# Substitutions in a minibinder against a Cyanobium GGDEF protein

The target is a GGDEF domain-containing protein from an unclassified Cyanobium.

Target sequence: MGVLHFQTNHLMAAAILSHVKRGVGGGNRNALFLRLKEECLRCRRTGEPLSCITIDVDGLTKINDRFGHKIGDLVLKRVASAVRQRLRITDHFFRSGGDEFVVVATDCNGAAAQEMAADLQVLVSQLGLGSKQEPVPTSITTGISTMEGDELKPDTLLARSDTNMRRARQNRNC

Starting binder sequence: MRRSRSDRRRRRRRRRFRRIYRELKRLYEAFLKEIKKNPPKDEDTRQEALEMILIFQLALEELRNLL

Predicted structure:
């Protein structure tokens, strides 16, 4: 196989992905905040717990430096796809930053959110990105916040999950 | 209960997507086998092969989600 054959396969795969793919990136930060406002109101009305899970892709800067930004973007898309596949229809997925995602999990208490986050961490670690000859090891760091029957504001719920994610990232050995 | 036209159309579309998925997976596996047998020698070709692998992996996952 020559370089032109590889480039043709790349273009064909990208075209197929563009045609069949929808919403891999999720909602943006404005959509995230609007959804959180709606779900916090629902949580107060129903009494059902609401959790927010902030997700950061580990070592994305190192991936970009080693393999280039195009590969880094593909890693982000694959992680986003894997996370979205794990979610229930009542969960909501958002891209809150360049390498950060947020899941808004309805009717999901703290213990259930911890279980979901752990499942996502395992799922992402097992994606098997790249090949045996050139693996692209991938993992995520998560932070969780939960609203259970109190009147927590949407921005506070989000900020707590972000703070918890950043603490977890600082504790992780690089 | 009588089958609807929309049910038959949905079933046909899913069969087509399953067929496409299987063919894409065969192509991906053939590509991996070729790279293993004849590893790229220069950095640019190695990089393009890795990009193609990641594109295949993403495309297969997204297509699976439509089944």
């Amino acid at each position: 196989m020559g370089v032109l054959h590889f480039q043709t396969n790349h273009l064909m795969a990208a075209a197929i992905l563009s045609h069949v793919k929808r919403g891999v990136g999720g909602g943006n930060r404005n959509a995230l905040f609007l959804r959180l406002k709606e779900e916090c109101l629902r949580c107060r009305r129903t009494g059902e717990p609401l959790s927010c899970i902030t997700i950061d892709v580990d070592g994305l800067t190192k991936i970009n430096d080693r393999f280039g930004h195009k590969i880094g973007d593909l890693v982000l898309k694959r992680v986003a796809s894997a996370v979205r596949q794990r979610l229930r229809i009542t969960d909501h997925f958002f891209r809150s930053g360049g390498d950060e995602f947020v899941v808004v999990a309805t009717d999901c208490n703290g213990a259930a959110a911890q279980e979901m986050a752990a499942d996502l961490q395992v799922l992402v670690s097992q994606l098997g990105l790249g090949s045996k000859q050139e693996p692209v090891p991938t993992s995520i760091t998560t932070g969780i916040s939960t609203m259970e029957g109190d009147e927590l504001k949407p921005d506070t719920l989000l900020a707590r999950s972000d703070t918890n994610m950043r603490r977890a990232r600082q504790n992780r050995n690089c | 209960m009588r089958r609807s036209r929309s049910d038959r159309r949905r079933r046909r579309r899913r069969r087509r997507f399953r067929r496409i998925y299987r063919e894409l997976k065969r192509l991906y596996e053939a590509f991996l086998k070729e790279i293993k047998k004849n590893p790229p020698k220069d950095e640019d070709t190695r990089q393009e092969a890795l990009e193609m692998i990641l594109i295949f992996q993403l495309a297969l996952e997204e297509l699976r989600n439509l089944l």

Every structure and binding outcome here is predicted from a modelled interface, not measured.

## 1. E23V/K36E

Both substitutions lie in the binder's first helix. E23 makes no lasting contact with the target, and K36 only grazes target Q133. The mutant is predicted to perform better against the target than the starting design, and both substitutions carry forward.

V23 also lacks a partner, while E36 brushes target K132 and Q133. Replacing a positive charge with a negative one near a lysine may help, but the contacts are faint and neither substitution is tested alone.

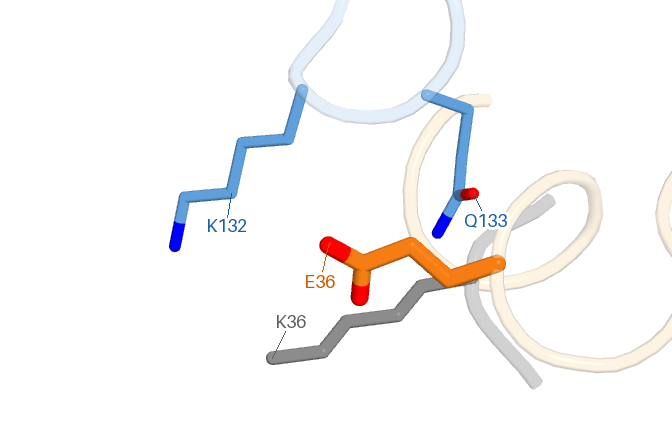
K36E beside target K132 and Q133, with the old side chain gray, the new one orange and the target's residues blue. Throughout, dashed lines are the polar contacts of just the one model drawn; a bond that most other predictions lack is treated as absent in the text.

## 2. Q57N/E61Y

In the binder's second helix, Q57 hydrogen-bonds to the backbone of target G128 and G130 and rests against L129. E61 forms a salt bridge with target R78. If the binder takes on Q57N/E61Y, its predicted engagement is roughly preserved, and neither substitution is kept.

The shorter N57 hydrogen-bonds to target R78 instead, and Y61 lies across target R78, S81, A82 and Q85. Elsewhere, binder E36 gains a salt bridge with target K132. The new interactions may simply offset the lost ones.

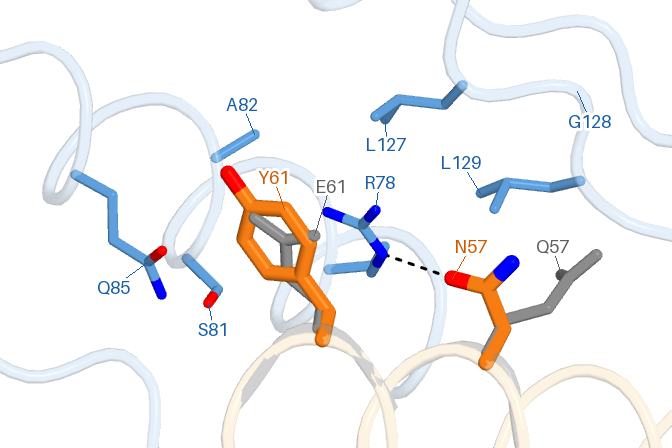
Q57N and E61Y with target R78, S81, A82, Q85 and L127 to L129.

## 3. I20L

I20, in the first helix, has no consistent target partner at this stage. In the model, I20L looks like neither a better nor a worse binder than the best design so far, so isoleucine stays.

Leucine finds no partner either. Although a few contacts shift elsewhere, exchanging similar hydrophobic side chains here probably changes little for the target.

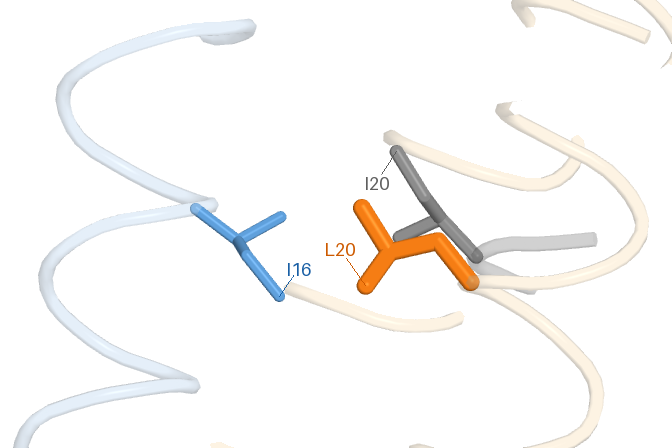
I20L with target I16.

## 4. L54E/L66I

L54, in the second helix, nestles among target I71, L74 and L129. L66, near that helix's end, has no stable contact in this design. The binder with L54E/L66I is predicted to be a far weaker hit than the best design so far and is discarded.

The mutant cannot be placed reliably on the target, so its contacts are unknown. The likelier culprit is L54E, because burying a carboxylate among hydrophobic side chains strips away its water without supplying a partner. A contribution from L66I cannot be excluded.

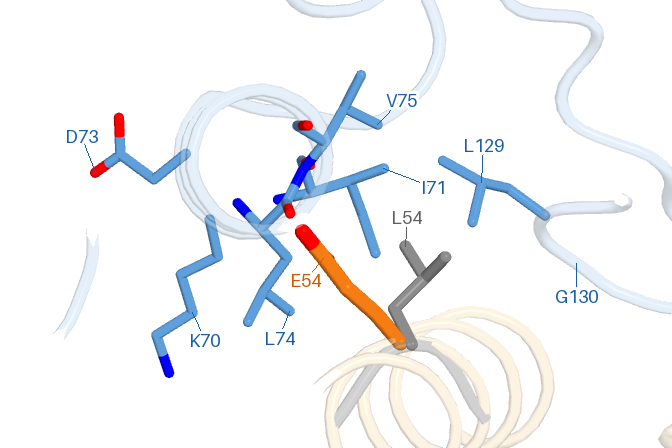
L54E, with the mutant overlaid on the earlier design's pose, among target residues including I71, D73, L74 and L129.

## 5. R46K

R46, early in the second helix, forms a salt bridge with target E134. All told, the R46K mutant is expected to bind about as well as the best design so far, and arginine stays.

Lysine keeps the positive charge but only just reaches target E134. Perhaps a nearby charge is enough, or the salt bridge adds little.

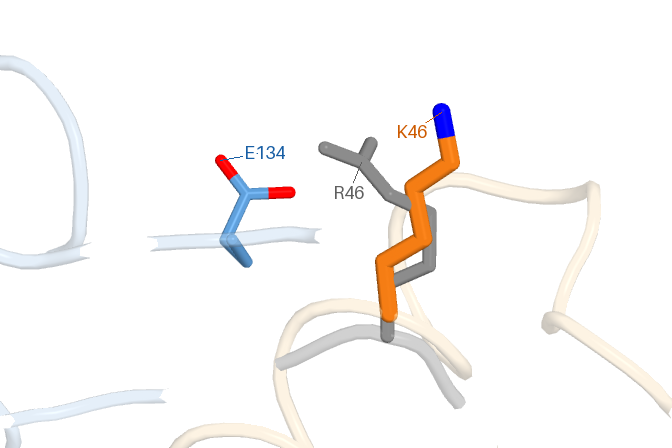
R46K with target E134.

## 6. Q47L

The next binder residue, Q47, hydrogen-bonds to the backbone of target F67. Against the target, Q47L is predicted to perform better than the best design so far, and it carries forward.

L47 trades the hydrogen bond for packing against F67. In the first helix, L24, L27 and A30 gain contacts with target A13, N9 and F6, respectively. Covering an aromatic residue with leucine plausibly pays more than a hydrogen bond that water could also provide.

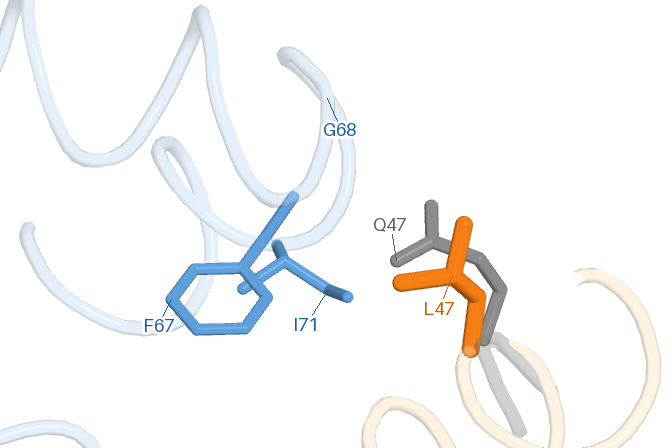
Q47L with target F67, G68 and I71.

## 7. F31Q

F31, in the first helix, sits against target F6. If the binder takes on F31Q, its modelled engagement is largely preserved, and the substitution is not kept.

Q31 leans on target N9 instead. Binder A30 and E34 also lose touch with F6, while I20 and L24 pick up target I16. This helix seems able to redistribute its contacts at little cost.

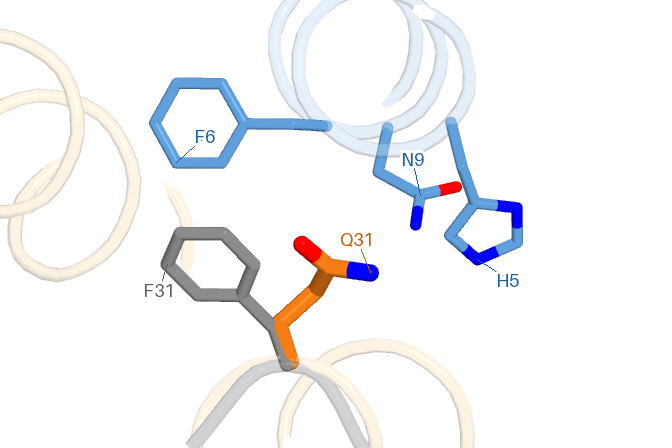
F31Q with target H5, F6 and N9.

## 8. A30V

The neighbouring binder residue, A30, also touches target F6. By prediction, A30V looks neither better nor worse than the best design so far, so alanine remains.

Despite its extra bulk, valine does not maintain that contact. Binder I20 and L24 meet target I16, and L27 meets target M12, which may compensate.

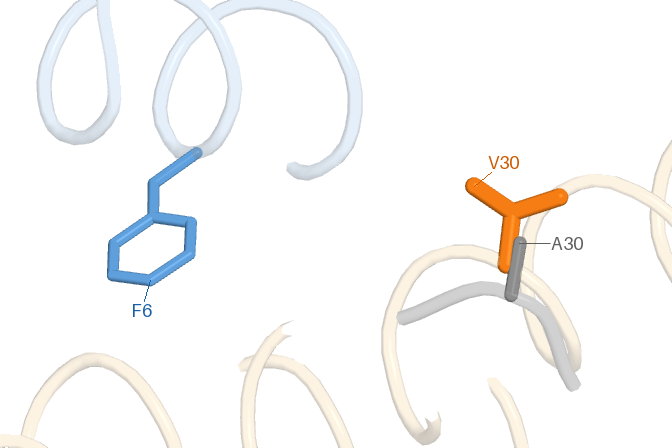
A30V with target F6.

## 9. E61A

Binder E61 lies against target R78 and forms a salt bridge with it. The binder with E61A is a stronger predicted hit than the best design so far, and the substitution carries forward.

A61 still touches R78, without the charge pairing. First-helix contacts shift toward target M1, M12 and I16 and partly away from F6 and N9. Alanine favors helices and has no charge to desolvate, which may outweigh the salt bridge. Q57N/E61Y also gave up that bridge without a net predicted loss.

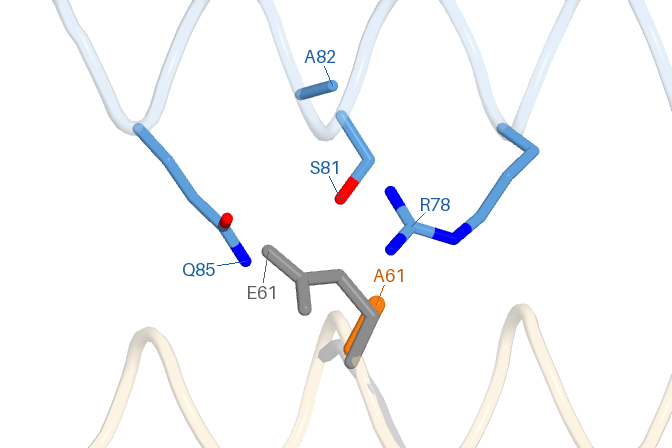
E61A with target R78, S81, A82 and Q85.

## 10. Q57E/A59Y

Binder Q57 still hydrogen-bonds to the backbone of target G128 and G130, while A59, on the same helix, lightly touches target A13 and L17. All told, this mutant is predicted to bind more weakly than the best design so far and is dropped.

E57 loses the hydrogen bonds, perhaps because glutamate lacks glutamine's amide donor. Y59 presses against target L17, while binder I55 and F56 lose target A13 and binder L58 loses L17, suggesting that the large ring crowds its neighbours. Either substitution, or both, could be responsible.

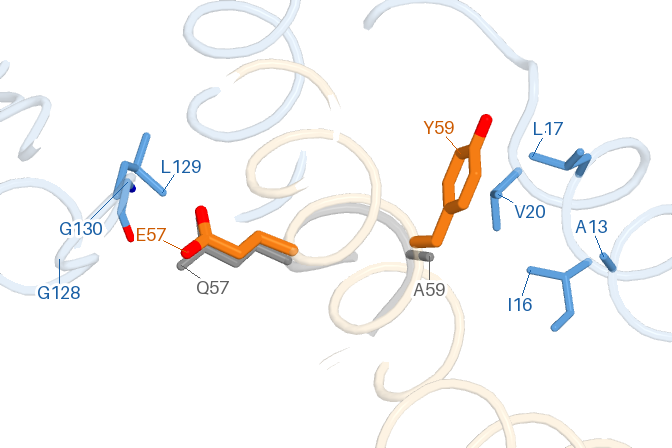
Q57E and A59Y with target A13, I16, L17, V20 and G128 to G130.

## 11. I20V/L63V

Binder I20 now rests on target I16, and L63, late in the second helix, contacts target I16 and V20. The mutant is computed to perform on par with the best design so far, and neither substitution is kept.

V20 reaches target M12 and I16, while V63 retains only I16. A few contacts disappear elsewhere, but this hydrophobic patch appears to tolerate slightly smaller side chains.

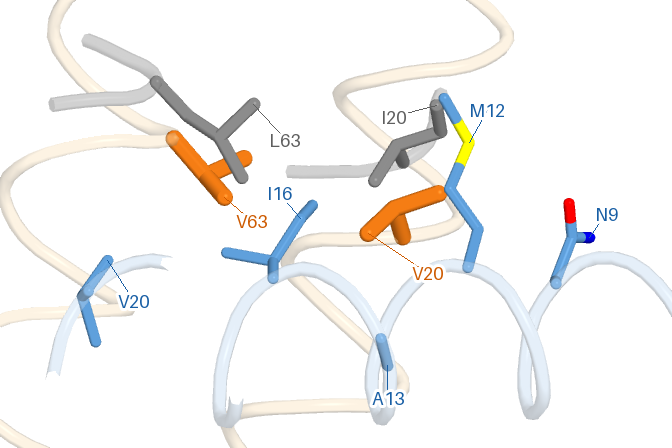
I20V and L63V with target N9, M12, A13, I16 and V20.

## 12. I20V

Here binder I20, which contacts target I16, is shortened on its own. If the binder takes on I20V, its engagement is expected to be preserved, and isoleucine stays.

Valine only skims I16, suggesting that close packing from this position contributes little.

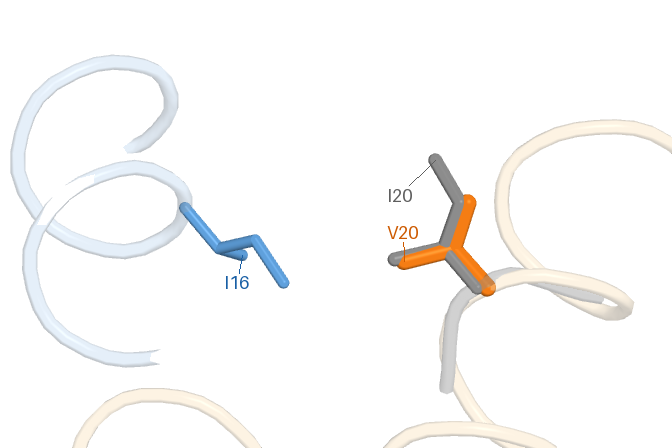
I20V with target I16.

## 13. F17Y

F17, in the first helix, has no persistent target contact. In the model, F17Y looks like neither a better nor a worse binder than the best design so far and is not adopted.

Tyrosine grazes target V20, but its added hydroxyl finds no hydrogen bond with the target, which probably explains the lack of effect.

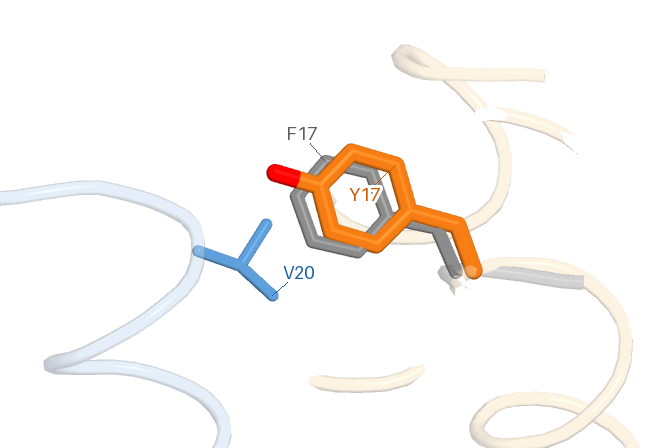
F17Y with target V20.

## 14. I35V

I35, late in the first helix, also lacks a regular partner. The binder with I35V is predicted to be a comparable hit to the best design so far, which stays unchanged.

V35 brushes target F6 and Q133. Binder P39 gains contact with Q133, and E34 loses target M1. These peripheral shifts seem too small to matter.

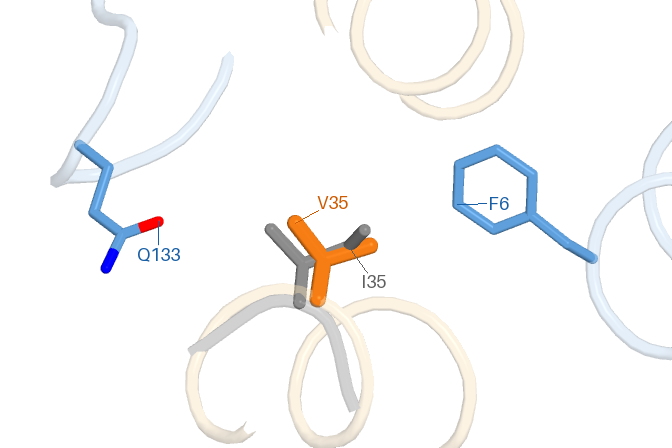
I35V with target F6 and Q133.

## 15. E43K

E43, near the start of the second helix, makes no sustained target contact. All told, the E43K mutant is predicted to bind much like the best design so far and is not kept.

K43 has no partner either, so the reversed charge is probably too distant to matter.

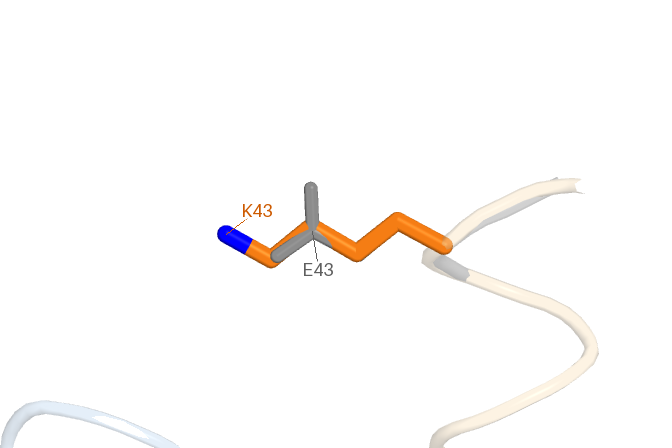
E43K, with no target residue close enough to be drawn.

## The resulting design

The overall best design carries E23V/K36E/Q47L/E61A. Its interface is modelled with confidence, and it is predicted to bind far better than the starting design.

Final sequence: MRRSRSDRRRRRRRRRFRRIYRVLKRLYEAFLKEIEKNPPKDEDTRLEALEMILIFQLALAELRNLL

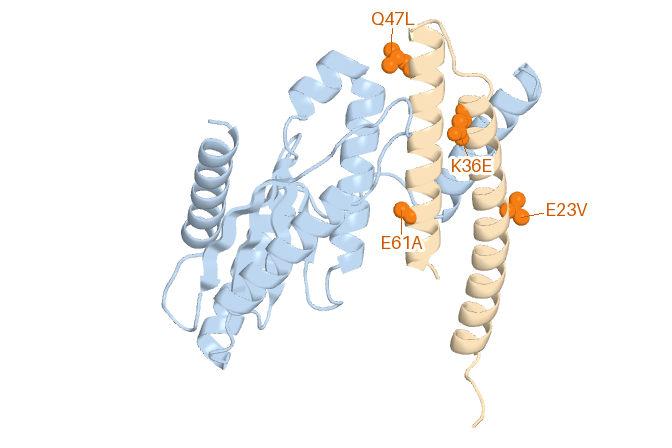
The final complex, with the target pale blue, the binder pale orange and the side chains that differ from the start as orange spheres.

## What this target wants from a binder

The predictions favor a hydrophobic face on the binder's second helix. L47, L50, L54 and I55 together cover target F67, I71, L74, L129 and V136, and leucine is preferred to glutamine at position 47. Binder M52, F56, L58, L63 and L66 extend the packing along the target helix from F6 to V20. The binder's first helix adds contacts that appear more adaptable.

Polar side chains border this face. Binder Q57 offers an amide to the backbone of target G128 and G130, and R46 pairs with target E134, although lysine serves about as well. Binder E62 and N65 engage target S81, R84 and Q85 between them, but neither is varied. At position 61, alanine is favored over a salt-bridging glutamate, while V23 and E36 are supported only as a pair.

The predictions argue most strongly against a charge at binder position 54, and also against glutamate at 57 or a bulky ring at 59. Each warning is inferred from a double mutant. The substitutions tried at positions 17, 20, 30, 31, 35, 43 and 63 appear tolerated but offer no predicted gain.